# Binder variants against a DNA primase/polymerase bifunctional N-terminal domain-containing protein

Target sequence: MWGNIGPRVAQLSPLERVRLRRVAVRYALHGWEVTPGAFLARSRFVCGRAGCPTVGCHPALVDWEHSASSDPARVATWWRTRPHGVLLPTGRAFDVLEVSAHLGRDVLLAVQNHPAGPGVRGPVLSTPTGRWMFLVRPGDPLRPELEHCFHVVRHGPGSWIPAPPTRLPEGAVRWVVAPEQARWQLPDSYLLQNSLIAELRANGVPLAAELVPGHLPLPRQGC

Starting binder sequence: GASAAIRYMRENKPALTDIPRIEELQEEVKRSKELTEEERELLLKFLAKKLYLAQKRQGERPRFR

Here is the predicted structure of the unmutated complex.
């Protein structure tokens, strides 16, 4: 009888799977691309591929960047049997600016109070590892001041984020500003980046814009 | 100063999505006698950020220990 958690686990798996499917389909209905993540079994991620070497949260499909979809019918099929994490590829429907929760709270307050701010409050999620992720209009790279600092990470093409109601070993991914609260609208990335720069400077963080290489001779090295 | 950091970034920008190459650059930066400690710190932080993003793209590959 060791390790037999049979009927209780099976019942929880169908309920969790149905909830994850419903929310994943809702994201797809609003034009967000979705890909299934490895599902969390106990404290270990399982993707279903034999010999998968990845131990952390990751896309379950090898071709996830190409197979990701905003078709609700196709998205629903991925949750047919397993409670996969809900992952959202970045770079098409939105980009993400990832920051610490502390910086995220300061920036969110600043965006809400600024009369000439981005005009809308976009969706913001929190991870159980103390990260906040701001969804923004896609396509704008980080400004040089942010590109060279470690406090801000831009997720664009080739990246992804976990989305509620996905669980990680440390806890649940949650909305700080739900997409419904934001009316599924996305703020301008550069205006949000201006707020990030202002908050970092107000906290005494030096920001180096001078790492642009255009004026230095490039040495030859076996190219 | 900052010129060495700019040179490394400029020369290796196309490789910054390839995990083995990013890790190779990290070791080169750690060993370099040409960098000040300030330049070393800046490059290692930048490479760590790029490694994180590359790992997100390559989610099926193992994390190095």

All structures were modeled, and the effects on binding are computed estimates that have not been tested experimentally.

## Helix 3 and the adjoining loop

Trial 1 introduced K56D in binder helix 3 and R61Y in the following loop, and was predicted to impair binding. K56 had packed against target H155 and W160 and hydrogen-bonded to W160, whereas aspartate bonded only to target S159. Y61 gained packing around target C57 and W160, but the binder shifted and lost other helix 3 contacts. The starting design remained the parent sequence, the best so far and the basis for further mutations.

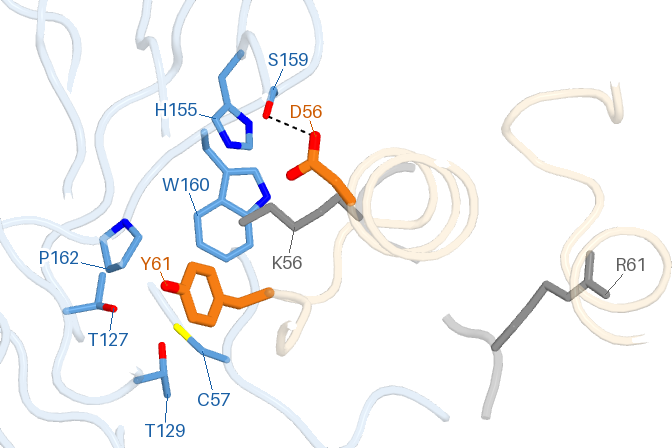
K56D and R61Y near target C57, H155 and W160, with the old binder overlaid on the new pose (old side chains gray, new ones orange, target residues blue). Throughout, dashed lines are the polar contacts of just the one model drawn; the discussion ignores those that don't recur across predictions.

In trial 2, L53Y scored far below the parent sequence. This helix 3 leucine had rested against target V153, and the variant could not be placed reliably. The site may be too tight for an aromatic ring.

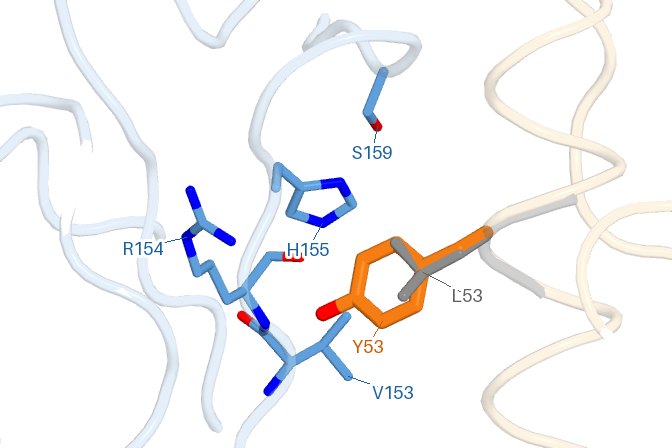
L53Y overlaid on the earlier pose, beside target V153, R154 and H155.

## Helix 1

Trial 3 combined I6Y in helix 1 with R63E in the loop and was predicted to improve binding. I6 had contacted target L211, V212, P213 and L216; in a shifted pose, tyrosine kept L216 and reached H148. Neither residue at binder position 63 made a consistent contact. Both mutations were carried forward, their separate contributions unresolved.

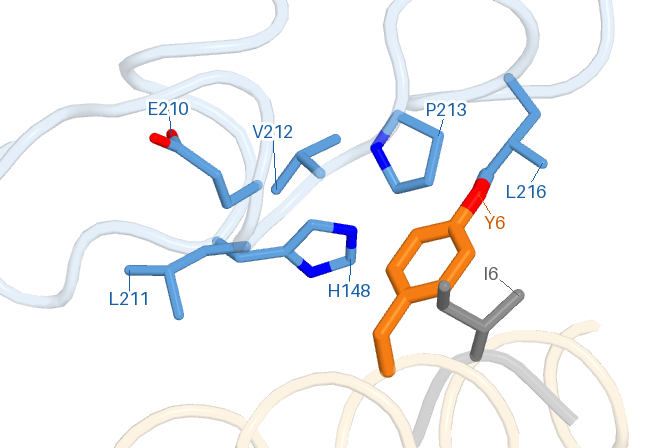
I6Y among target H148, L211, V212 and L216.

S3A, in trial 4, left predicted binding essentially unchanged and was not kept. Serine had no steady partner and alanine only grazed target P213, suggesting that neither contributed much.

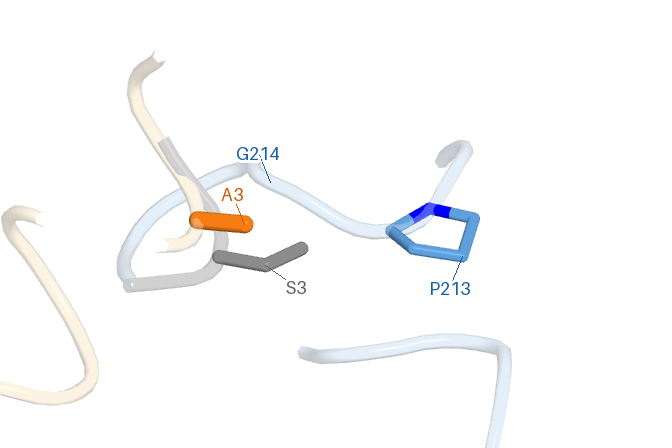
S3A near target P213 and G214.

Trial 5 tested Y6V, which scored level with the parent sequence. The binder shifted, exchanging the ring's packing against target H148 and L216 for faint contact with L211 and V212. An aromatic residue thus appeared dispensable in this background, although Y6 was retained.

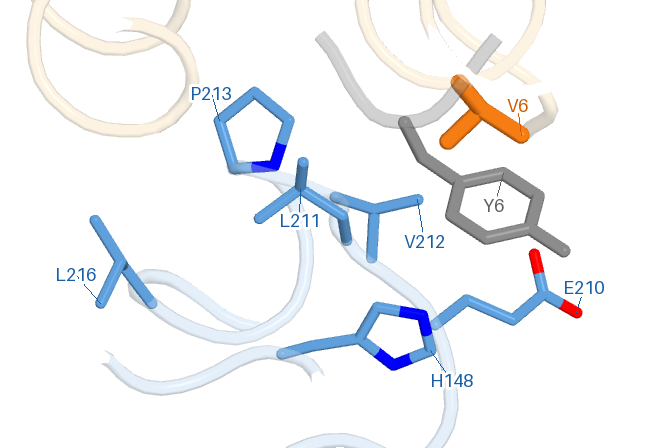
Y6V beside target H148, L211, V212 and L216.

## The C-terminal loop and the middle of helix 3

In trial 6, R61G was predicted to boost binding. Arginine had packed against target G56 and formed a salt bridge with E170; glycine instead made a backbone hydrogen bond to target T54. Its flexibility may have let the loop settle more comfortably. R61G entered the parent sequence.

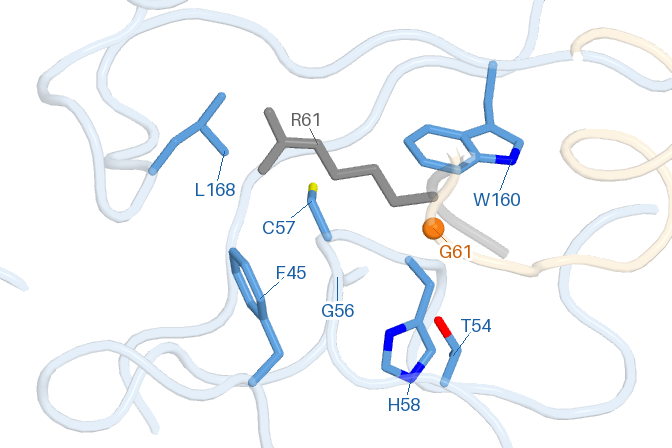
R61G near target T54, G56 and C57.

The K49A and E60M variant of trial 7 was expected to be a much weaker binder, and no reliable pose emerged. In helix 3, K49 had hydrogen-bonded to the backbone of target L146, E147, C149 and V152 while lying against V153. Binder E60, in the loop, had only brushed the target. Loss of an ammonium group well suited to backbone carbonyls was the likelier cause, though neither mutation was tested alone.

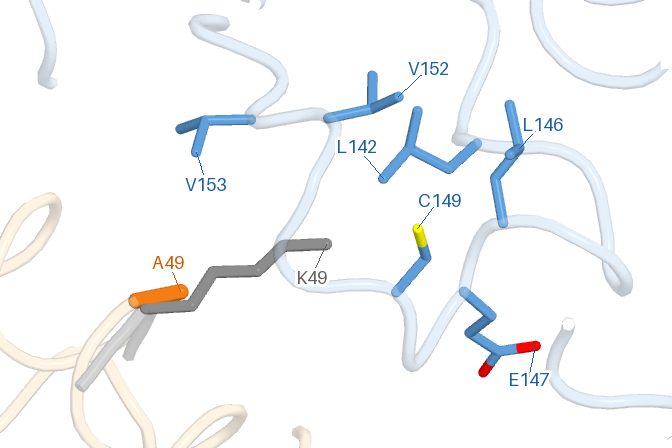
K49A among target L146, E147, C149 and V152.

G61W, in trial 8, was predicted to diminish binding. Tryptophan replaced the bond to target T54 with a backbone bond to C57 and packed against C57, T127, M133, W160 and P162. These added contacts did not explain the decline, which may reflect lost loop flexibility.

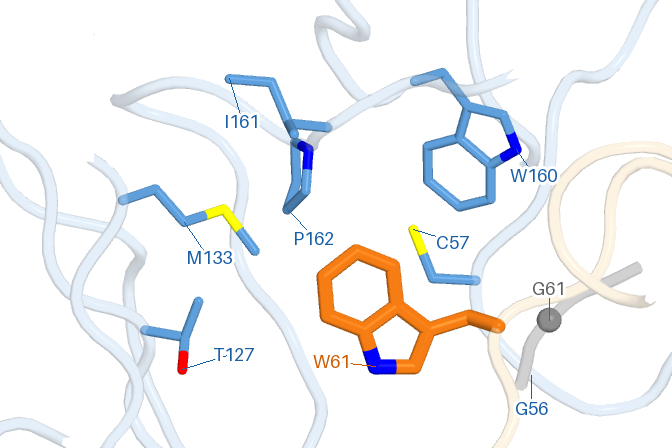
G61W beside target C57, M133, W160 and P162.

Trial 9, F46M, was predicted to stabilize the complex greatly. Phenylalanine in helix 3 had leaned on target H148, whereas methionine only skimmed H148 and F150. The binder repositioned: its A2 met target P206, and its Y6 bonded to the P206 backbone and packed against target L207. Replacing a rigid ring with a flexible chain may have allowed helix 1 to seat better. F46M was carried forward.

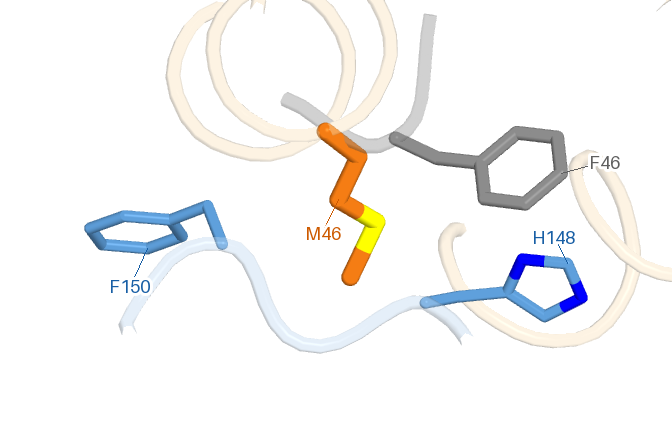
F46M next to target H148 and F150.

## The faces of helices 1 and 3

R10Y made no appreciable difference to predicted binding in trial 10. This helix 1 arginine had lightly touched target H148 and V212, and tyrosine lay against target P219 instead. The new contact brought no evident advantage, so R10 stayed.

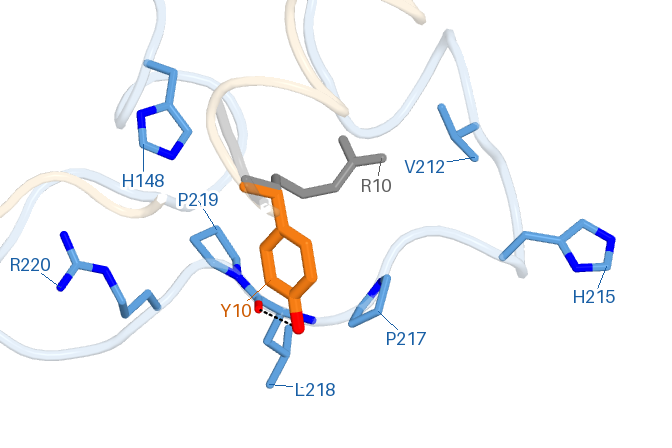
R10Y near target H148, V212 and P219.

Trial 11 paired K56H with G59M and scored below the parent sequence. Histidine preserved the contacts with target H155 and W160, and methionine packed against target T54 and H58, where the loop glycine had made only glancing contacts. However, the pose shifted, and binder K49 lost its bonds to the backbone of target L146, E147 and C149 while approaching the positively charged R131. That disruption plausibly outweighed the added packing.

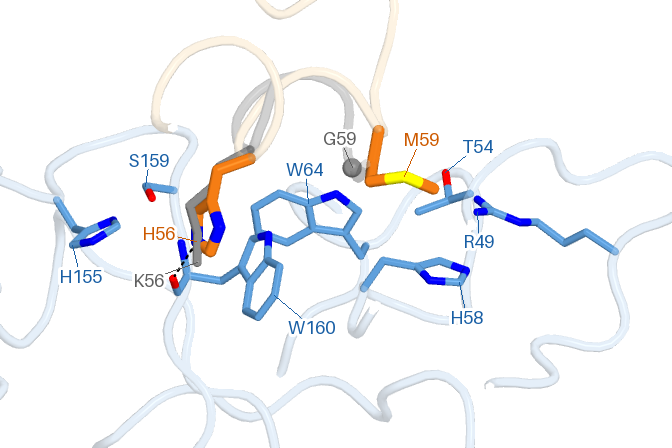
K56H and G59M with target T54, H58, H155 and W160.

In trial 12, S3R and Y6A together were predicted to impair binding severely. Arginine reached target P213, but alanine kept only a trace of contact with target H148, giving up tyrosine's interactions with P206, L207, A208 and L211. The binder moved, and its K13 lost a salt bridge to target E147. Y6 may have become more important after F46M, although S3R could also have been responsible.

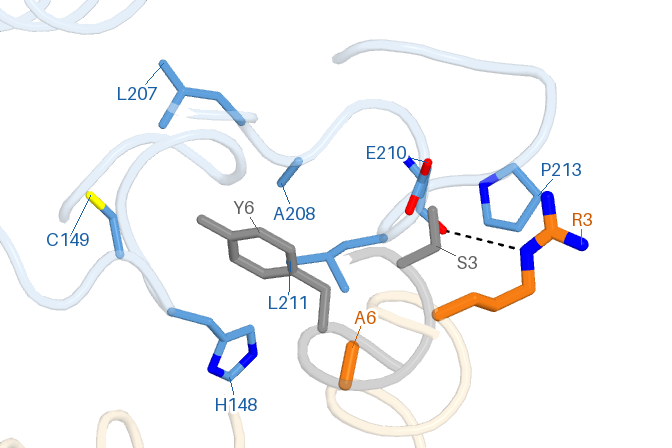
S3R and Y6A near target H148, L207, L211 and P213.

Trial 13, K50I, was neutral for predicted binding and was not adopted. The helix 3 lysine had hydrogen-bonded to target H148 and the E147 backbone, while isoleucine found no lasting partner. Either those bonds added little, or new packing between binder K13 and target H148 compensated.

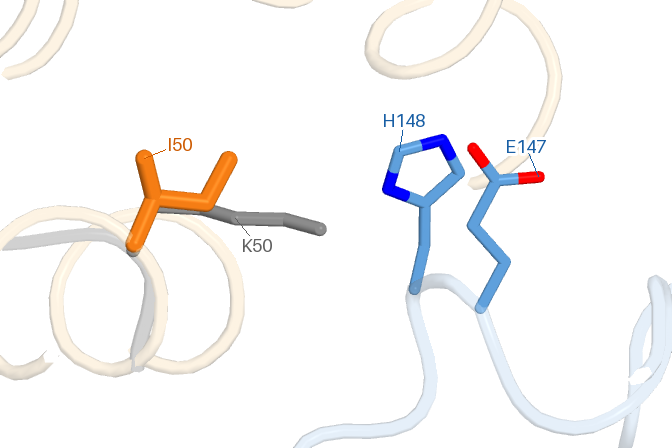
K50I beside target E147 and H148.

K56E, in trial 14, was predicted to destabilize the complex strongly. Lysine had engaged target H155 and W160, and the glutamate variant had no dependable pose. Together with the earlier variant containing K56D, this suggested that these rings accommodate a long, positively charged side chain better than an acidic one.

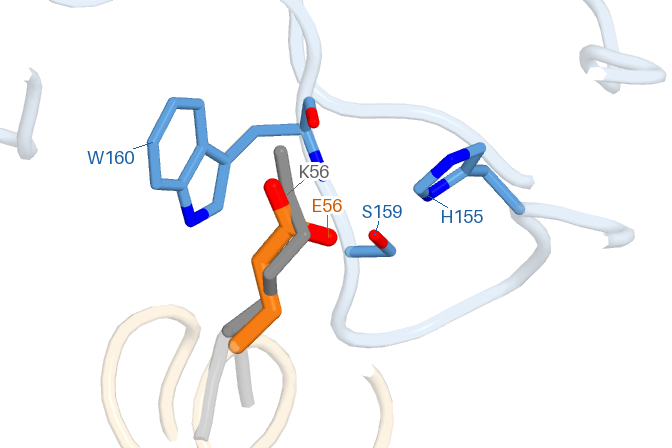
K56E overlaid on the earlier pose, near target H155, S159 and W160.

## The loop just beyond helix 3

In trial 15, E60F scored about the same as the parent sequence. Phenylalanine traded marginal contacts with target C57, H58 and W160 for packing against P53, apparently with little net effect. E60 was retained.

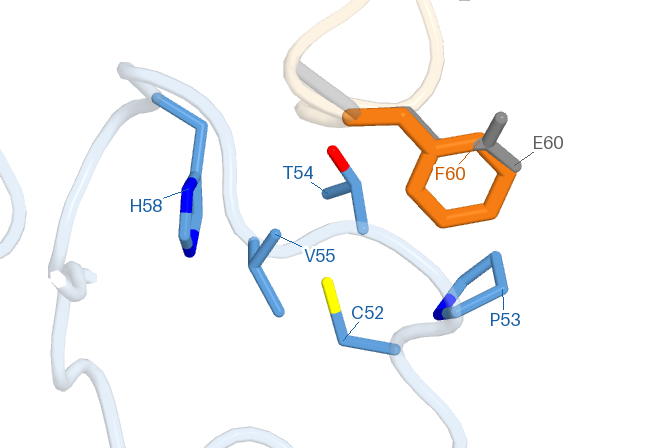
E60F near target P53, T54 and H58.

The G59I variant of trial 16 was expected to be a far weaker binder. Glycine had sat lightly against target H58, P59, W64 and W160, and isoleucine only grazed R49, V62 and W64. As the pose changed, binder K56 lost its backbone bond to target W160, and binder K13 its salt bridge to target E147. Both larger residues tried at position 59 accompanied a shift, suggesting little room for a side chain.

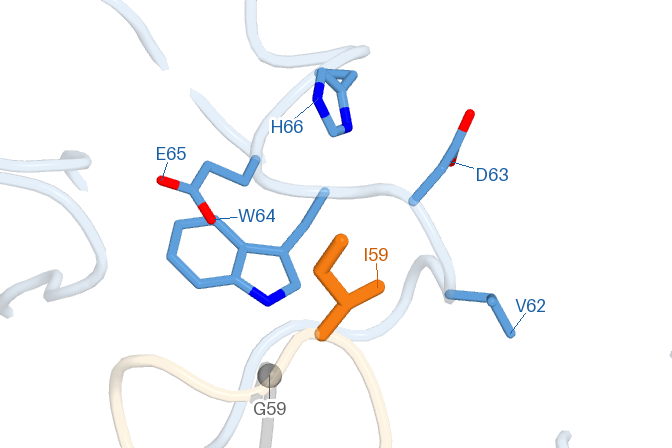
G59I near target V62 and W64, with the old binder overlaid on the new pose.

Trial 17 combined A2G with E60I and was predicted to diminish binding. Glycine removed the helix 1 contact with target P206, while isoleucine, like glutamate, made only slight contacts around target H58 and W160. Since position 60 had tolerated phenylalanine, lost packing or helix stability at position 2 was a plausible but unproven cause.

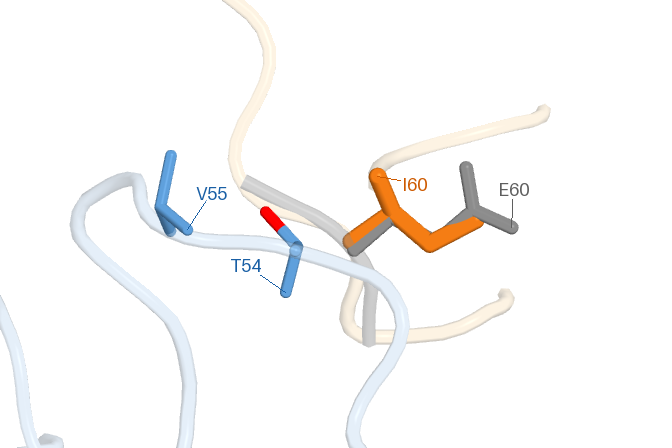
E60I beside target T54 and V55.

## The assembled interface

The best design came from trial 9, carried I6Y, F46M, R61G and R63E, and was predicted to bind far better than the starting design.

Final binder sequence: GASAAYRYMRENKPALTDIPRIEELQEEVKRSKELTEEERELLLKMLAKKLYLAQKRQGEGPEFR

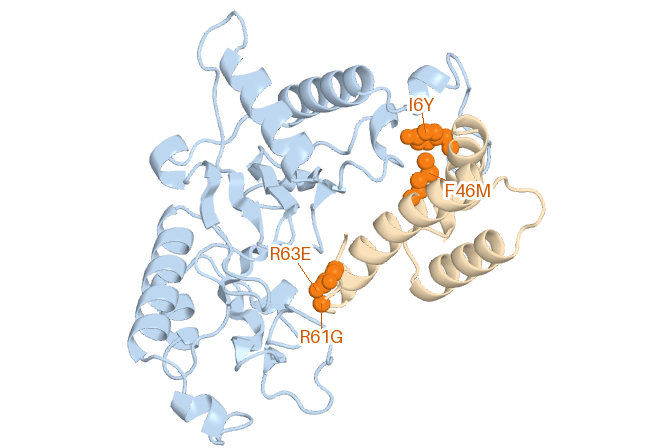
The final complex, with the target pale blue, the binder pale orange and the mutated side chains as orange spheres.

The predictions favor a binder anchored through helix 3, with a lysine at position 49 bonding to the target backbone from L146 to V152, a compact hydrophobic residue at 53 against target V153, and a lysine at 56 against target H155 and W160. Binder Y52, which was never varied, also engaged target E98, V153 and H155, while binder L42 and K45 covered target F150.

They also favor methionine over phenylalanine at binder position 46, with alanine at 2 and tyrosine at 6 meeting the target stretch from P206 to L211, and glycines at loop positions 59 and 61. Binder positions 3, 10, 50 and 60 tolerated the single mutations tried. The models argue against an acidic residue at 56, tyrosine at 53 and bulk at 59 or 61, and, less certainly, against truncating A2, Y6 or K49.